The starting design was a nanobody, modelled against a mostly helical face of an Hpt domain-containing protein from Salinimonas sediminis.

Target: MCFCRLTNVCIRLKQAAETNWRRPTNPLFVFLVENIMSELLPIWDQSGALQRLMNKEALLQRVLLMFLDQAEPRLMEIRADINQGRISQAKATTHMLKGSAGEVGAMRLHASLGRLEACLISEPARAADLYNTVAYNYQLFVNEAKHNA

Starting nanobody: EVQLQASGGGLVQAGGSLRLSCAASGRTEYIKTMAWFRQAPGKEREFVTAINWRSGSTSYTDSVKGRFTISRDNAKNTVYLEMNSLKPEDTAVYYCATIFAGVLGDYVDEDNYAYWGQGTQVTVSS

Predicted starting complex, target first:
Amino acid sequence: MCFCRLTNVCIRLKQAAETNWRRPTNPLFVFLVENIMSELLPIWDQSGALQRLMNKEALLQRVLLMFLDQAEPRLMEIRADINQGRISQAKATTHMLKGSAGEVGAMRLHASLGRLEACLISEPARAADLYNTVAYNYQLFVNEAKHNA
Amino acid sequence: EVQLQASGGGLVQAGGSLRLSCAASGRTEYIKTMAWFRQAPGKEREFVTAINWRSGSTSYTDSVKGRFTISRDNAKNTVYLEMNSLKPEDTAVYYCATIFAGVLGDYVDEDNYAYWGQGTQVTVSS
């Protein structure tokens, strides 16, 4: 039973499954499912982040501002390292930023950083496309943080 | 990071007026709420007033309603506290403080404020 039948996510998952039902390990099917599943994640899970910080509202604010101060420089480093073939450095920076995104509750960004990290190990030729997804999810988070104010 | 600079305190006679300022610098684009708290000698710090940065909605503790007015200048990242009809019991160090995006807690609770100014002394003589 589909609990998301009233959303585009359920429709897209059903369409992806109908396209790939005979080949469940098909890389295109896995890619489509992973992208669709990331849209189920909140852009910013404030309550989850707050709970992990022992409900300290002021601490979450400090963690948020520290993350925002460092995130753009780190993303620029990752892009430059990918473009120049410095895959080990790109992976290290991606791993660190993934941890920070999870701490602050940026769940879509966290998930896309995880996919980029794994891709840097196994399929570095696809890193630029996954980086673009990371950059998009970062912009969504920034906009959410500003407007949720 | 954010820094808050409170100013405008001083000595004034009962019935007089003062205007306090709190200027914010740093990552001010994420400010949700600016507030004033005060601490009289030997007492706990208490909420005085707050203003929502985007909507301009204000809140006041009962003892200052009708006498104090909070306002903002978002272009200067500054809030003001106009204090009129001052009483000796208004004597305190006045602190400005800020809440940033993502905080859903009660704005009268000082524990929900991440960044604080150094404070400015207000003394009302009888």

Numbering runs sequentially along each chain, without an antibody scheme. The binder's CDR3 lay along the target helix carrying E57, Q61 and L65. CDR1 reached from the target's D69 across to K146, near its C-terminus, where CDR2 also touched. All structures and effects on binding were evaluated computationally, with nothing measured. Each variant was built on the best design so far, called the template, and compared with it.

The first variant combined R to I at position 27, in CDR1, with R to K at position 54, in CDR2. R27 had formed a salt bridge with the target's D69, and R54 a hydrogen bond to the backbone of its K146. The pair was predicted to be severely damaging and was dropped. No reliable binding pose emerged. Isoleucine cannot form a salt bridge and lysine has less reach than arginine, so either edit might have loosened an anchor.

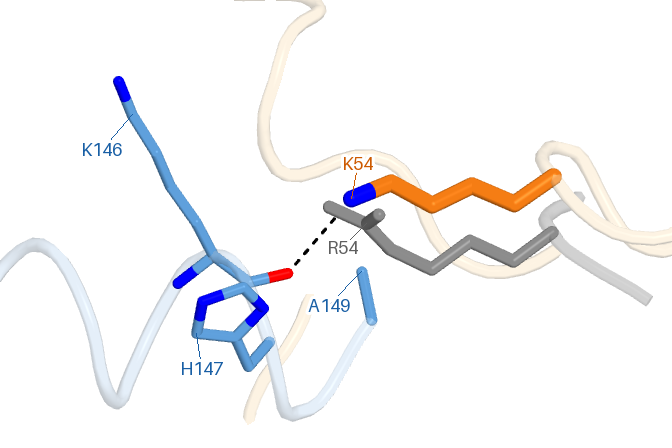
R to K at position 54 near the target's K146, H147 and A149, with the old side chain gray, the new one orange and target residues blue. Each close-up shows one of several predicted models, with close polar atoms joined by dashes; the text goes by what most predictions agree on, which may be fewer bonds.

Next came two CDR3 edits, F to V at position 100 and G to R at position 102. F100 had rested against the target's Q61 and L65, with a backbone hydrogen bond to Q61, while G102 only grazed W44, Q46 and E57. The combination was predicted to be advantageous and became the template. V100 kept those contacts, and R102 made a backbone hydrogen bond with the target's Q46. A compact valine may have seated the loop better, though the credit cannot be divided between the edits.

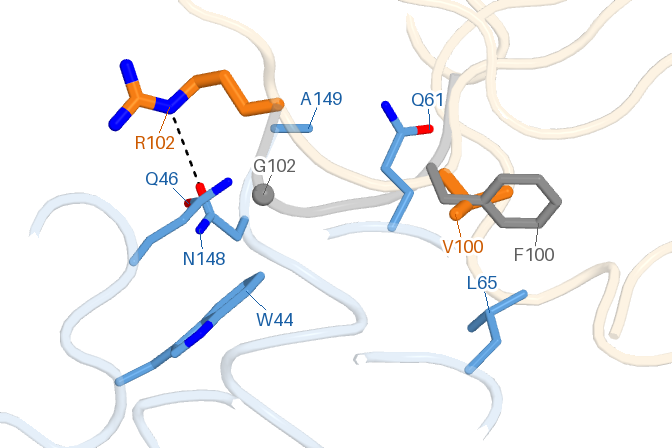
F to V at position 100 and G to R at position 102, with the target's W44, Q46, Q61 and L65.

Y to I at position 30 was paired with V to N at position 103. In CDR1, Y30 had bridged the target's L65, L68, A145 and K146, and in CDR3, V103 had leaned on E57. These edits were predicted to be highly damaging and were discarded. The variant could not be placed with confidence. Isoleucine may be too short to span a largely nonpolar patch suited to a ring, although the polar asparagine could also have contributed.

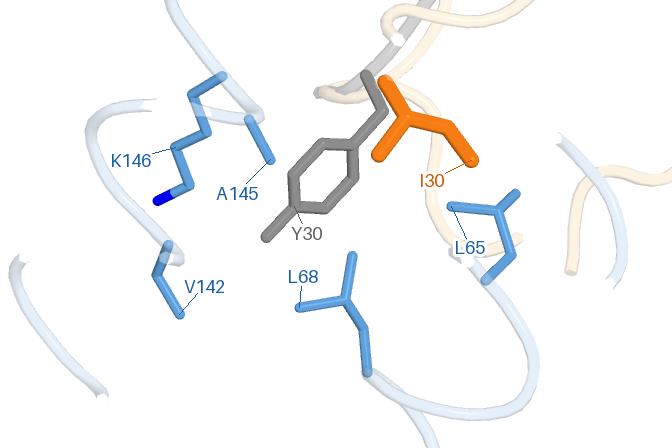
Y to I at position 30, overlaid on the template's pose beside the target's L65, L68, A145 and K146.

Further along CDR3, a variant tried N to I at position 112 and A to W at position 114. N112 had touched the target's E57 and made a backbone hydrogen bond with Q61, and A114 had sat against A58 and Q61. The predicted effect was very damaging, so the template stood. With no dependable pose, the cause is uncertain, but tryptophan may not fit where a methyl group lay close to the helix.

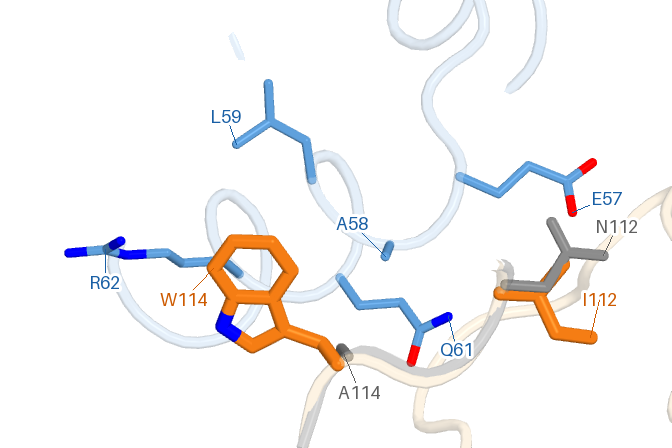
N to I at position 112 and A to W at position 114, by the target's E57, A58, Q61 and R62.

Another CDR3 variant joined I to N at position 99 with V to F at position 100, restoring the original ring. I99 had only brushed the target's Q61, while V100 contacted both Q61 and L65. It was predicted to be strongly damaging and was set aside. Both positions kept their contacts, but the binder's V103 came away from the target's E57. The ring or the asparagine may have shifted the loop.

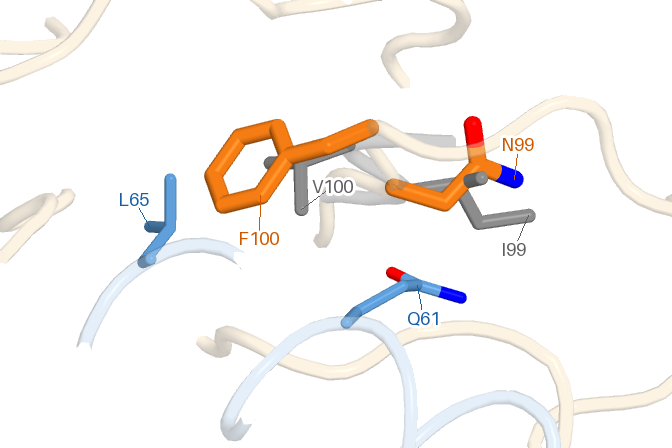
I to N at position 99 and V to F at position 100, facing the target's Q61 and L65.

Y to F at position 30 then came with D to S at position 106. Y30 still covered the target's L65, L68, A145 and K146, whereas D106, in CDR3, had no lasting contact. The prediction was advantageous, and both edits entered the template. F30 touched the same residues and S106 stayed off the target, so the contacts do not explain the gain. Shedding a hydroxyl may suit this nonpolar patch, or serine may have helped indirectly.

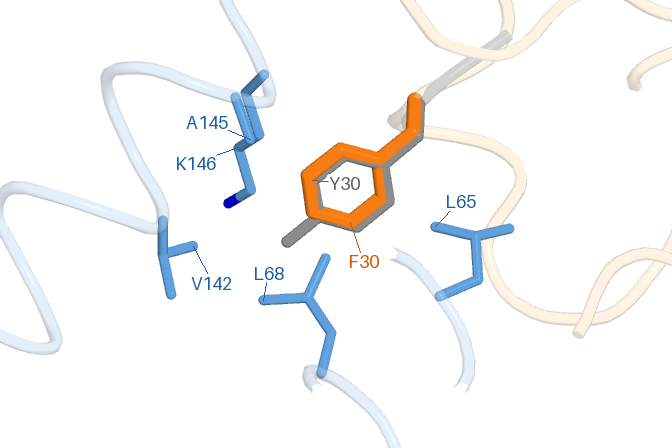
Y to F at position 30 among the target's L65, L68, V142, A145 and K146.

The next edits were R to M at position 102 and G to N at position 105, both in CDR3. R102 had its backbone hydrogen bond with the target's Q46 and touched A149, and G105 skimmed E57. The pair was predicted to be tolerated, with essentially no change, and the template was retained. M102 lay against the target's Q46, L50, L60 and Q61, while N105 made no stable contact. The new nonpolar packing may have offset the lost hydrogen bonding.

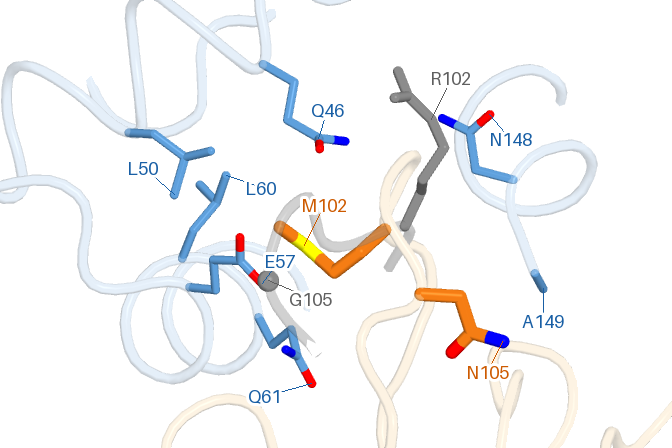
R to M at position 102 and G to N at position 105, near the target's Q46, L50, E57, L60 and Q61.

R to N at position 27 was tested alongside R to I at position 54. By now R27 lay across the target's L65 and L68, bonding to the L68 backbone and pairing with D69, while R54 was only just in reach of H147. This variant was predicted to be severely damaging and went no further. It had no trustworthy pose. Asparagine may be too short to replace those R27 contacts, but the edit at 54 cannot be excluded.

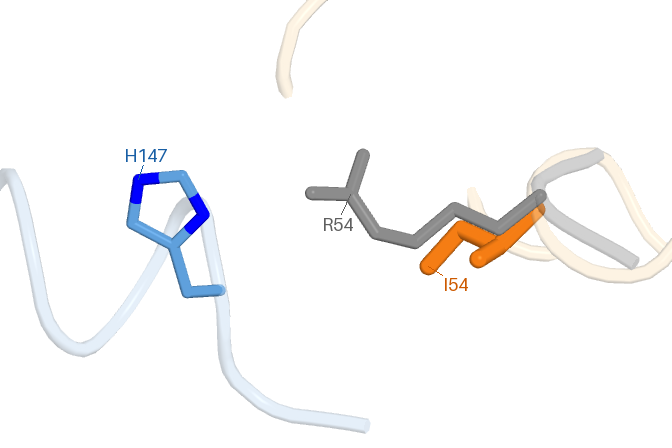
R to I at position 54, overlaid on the template's pose next to the target's H147.

Back in CDR3, V to L at position 100 accompanied V to G at position 108. V100 sat on the target's Q61 and L65, and V108 had no consistent contact. The two were predicted to be damaging and were not kept. L100 preserved valine's contacts, but the binder's K32 lost a hydrogen bond to the target's K146 backbone. A longer side chain might have nudged the binder, or glycine might have slackened the loop.

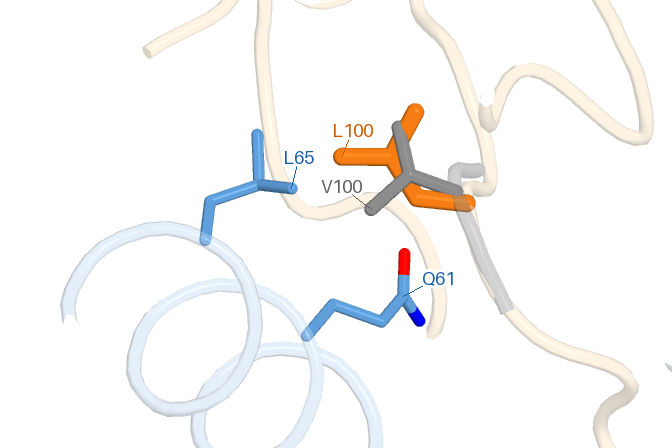
V to L at position 100 beside the target's Q61 and L65.

I to T at position 99 was combined with G to D at position 105. These CDR3 residues had only glancing contact with the target, I99 with Q61 and G105 with E57. The edits were predicted to be advantageous and were carried forward. T99 still only brushed Q61, and D105 had no steady partner. Elsewhere, the binder's A101 gained contact with the target's W44, and both A101 and K32 gained hydrogen bonds with N148, although R102 lost its backbone bond with Q46. The benefit was probably indirect, through the way the loop settled.

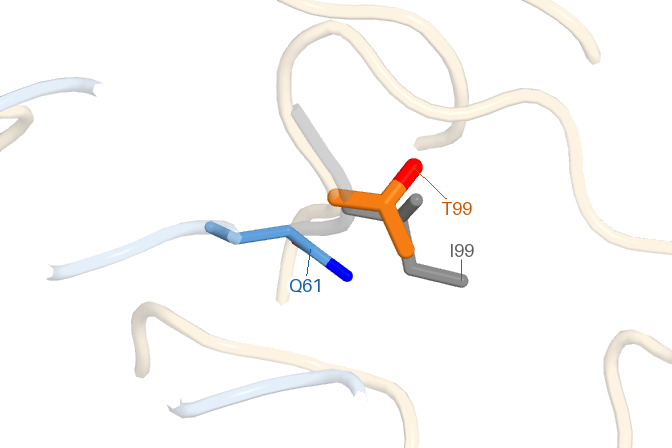
I to T at position 99 near the target's Q61.

A variant followed with K to E at position 32, in CDR1, and R to H at position 102. K32 had hydrogen-bonded to the target's backbone at K146 and N148. R102 now lay against W44, Q46, E57 and Q61, with a hydrogen bond to Q46 and a salt bridge to E57. The outcome was predicted to be highly damaging, leaving the template in place. No credible pose was found. Glutamate cannot donate hydrogen bonds to backbone carbonyls, and histidine is short and usually neutral, so both sites plausibly suffered.

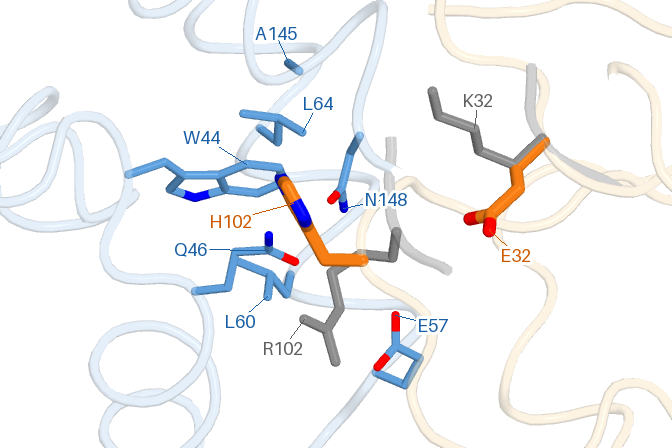
K to E at position 32 and R to H at position 102, overlaid on the template's pose near the target's W44, Q46, E57 and N148.

R to Y at position 27 was then joined by N to D at position 112. R27 had held the target's D69 and the L68 backbone, while N112 contacted E57 and Q61. Both together were predicted to be tolerated, making no real difference, and were not adopted. Y27 spread over the target's L65, L68 and D69 and hydrogen-bonded to D69, and D112 kept asparagine's contacts. The salt bridge thus seemed replaceable by a large side chain that could both pack and donate a hydrogen bond.

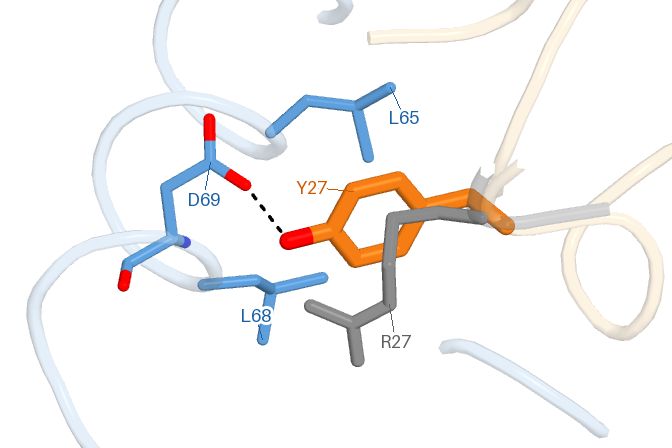
R to Y at position 27 against the target's L65, L68 and D69.

The next variant carried R to L at position 102 and Y to M at position 115. R102 had its polar links to the target's Q46 and E57, and Y115, at the end of CDR3, covered R62 and L65. It was predicted to be very damaging and was rejected. L102 packed widely but made no polar links, and M115 touched only L65. Because methionine at 102 had been tolerated in an earlier template, losing the ring at 115 may have mattered too.

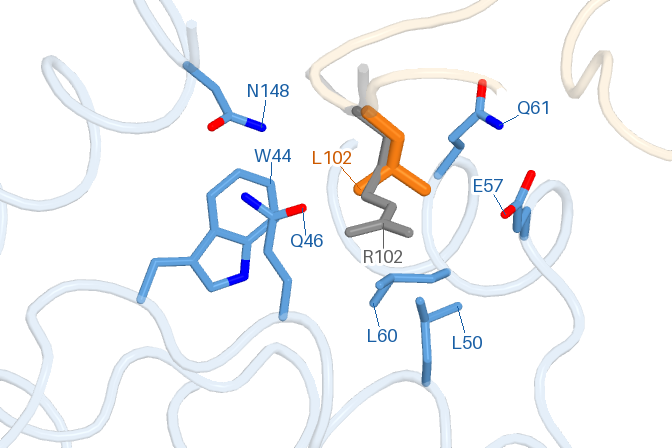
R to L at position 102 among the target's W44, Q46, E57, L60 and Q61.

V to I at position 100 came with N to R at position 112. V100 had touched the target's Q61 and L65, and N112 its E57 and Q61. The prediction was strongly damaging, and neither edit was kept. I100 additionally reached the target's L64, and R112 formed a salt bridge with E57. However, the binder's K32 and A101 lost their hydrogen bonds with N148, and A101 left W44. Extra bulk may have bought local contacts at the expense of the overall fit.

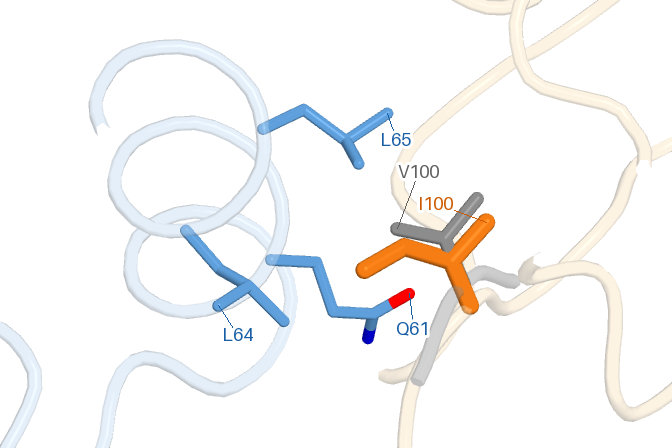
V to I at position 100 with the target's Q61, L64 and L65.

Another pair was V to A at position 100 and L to Q at position 104. V100 rested on the target's Q61 and L65, while L104, also in CDR3, lay against E57. These were predicted to be severely damaging, and the template held. Q104 stayed on E57, but A100 no longer packed against Q61, and the binder's R102 lost its salt bridge. Alanine may have been too small to brace the loop.

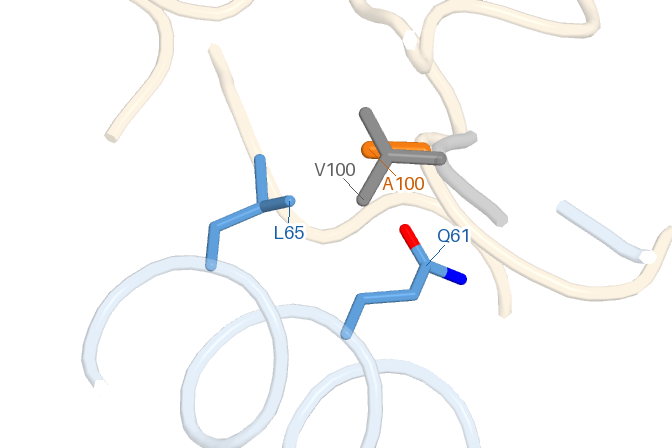
V to A at position 100 opposite the target's Q61 and L65.

In CDR1, E to Q at position 29 was tried with K to W at position 32. E29 had touched the target's K146, and K32 had bonded to the backbone of K146 and N148. This variant was predicted to be damaging and was left behind. Q29 kept its contact, while W32 rested on the target's H147 without lysine's hydrogen bonds. The binder's A101 also let go of W44 and N148, suggesting that a ring was a poor substitute for lysine's flexible amine.

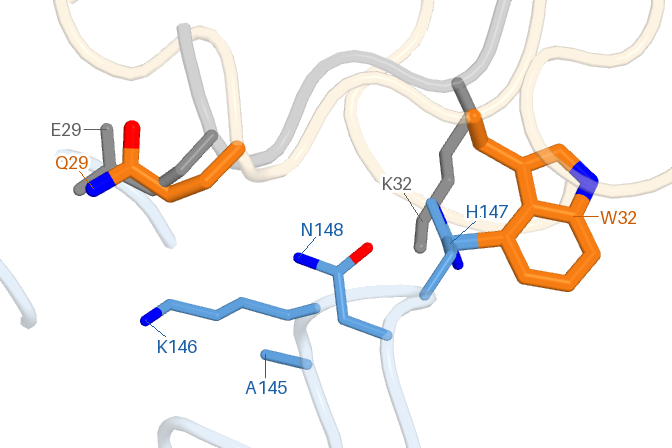
E to Q at position 29 and K to W at position 32, by the target's K146, H147 and N148.

E to Y at position 29 was paired with R to K at position 102. E29 lay against the target's K146, and R102 spanned W44, Q46, E57 and Q61. The edits were predicted to be highly damaging and were not taken up. Y29 added a hydrogen bond to the target's H147, but K102 retained only the E57 salt bridge. Charge alone probably could not replace the broad contact made by arginine.

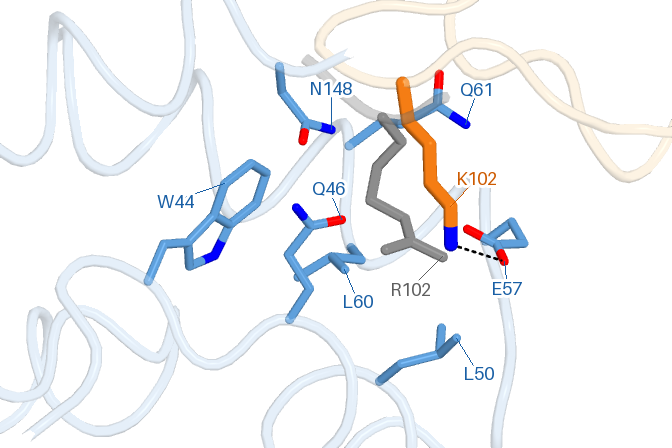
R to K at position 102 near the target's W44, Q46, E57 and Q61.

V to G at position 100 was combined with N to D at position 112. V100 had packed against the target's Q61 and L65, and N112 had touched E57 and bonded with Q61. This pair was predicted to be very damaging and was dropped. G100 kept only its backbone hydrogen bond, D112 lost its bond with Q61, and the binder's K32 released the target's backbone. Since D112 had appeared in a tolerated variant, the missing side chain at 100 is the likelier cause.

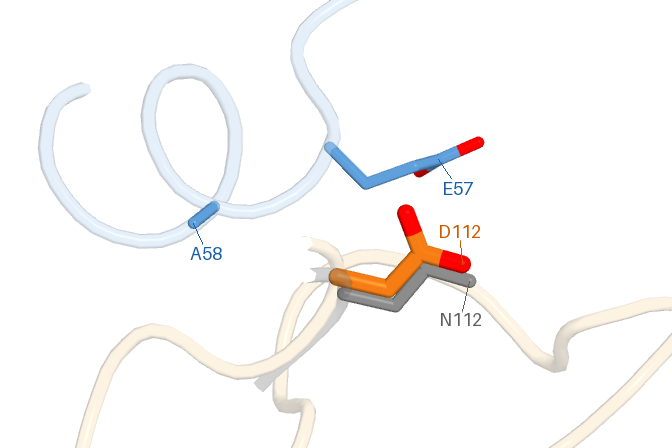
N to D at position 112 beside the target's E57 and A58.

The best design overall carried F30, T99, V100, R102, D105 and S106. It was predicted to bind far better than the starting nanobody, with a confidently modelled interface.

Final nanobody: EVQLQASGGGLVQAGGSLRLSCAASGRTEFIKTMAWFRQAPGKEREFVTAINWRSGSTSYTDSVKGRFTISRDNAKNTVYLEMNSLKPEDTAVYYCATTVARVLDSYVDEDNYAYWGQGTQVTVSS

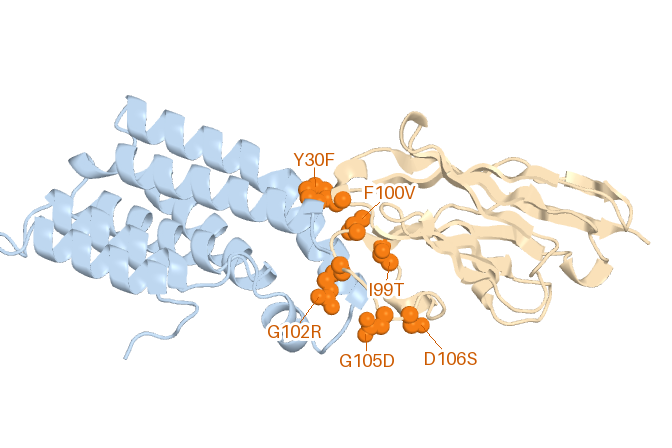
The final complex, with the target pale blue, the binder pale orange and side chains that differ from the start as orange spheres.

For this target, the predictions favored a CDR3 seated closely along the E57 to L65 stretch of helix, with CDR1 holding the neighboring patch and the C-terminal tail. Because edits always came in pairs, each preference is an inference. Binder position 100 did best with a compact, branched valine against the target's Q61 and L65. Position 102 suited arginine, which could combine packing with polar links to Q46 and E57, although methionine was tolerated in one setting. Position 30 favored an aromatic ring over the target's L65, L68 and A145. Position 32 favored lysine for bonding to the tail's backbone, and position 27 a large hydrogen-bond donor, arginine or tyrosine, facing D69.

The predictions also supported keeping the binder's small A114 and aromatic Y115, and retaining T99, D105 and S106, which may help shape the loop. They argued against larger or smaller side chains at 100, short ones at 27, glutamate or tryptophan at 32, and histidine, leucine or lysine at 102. An added contact or salt bridge was not enough when the binder's hold on the target's W44 and N148 slipped.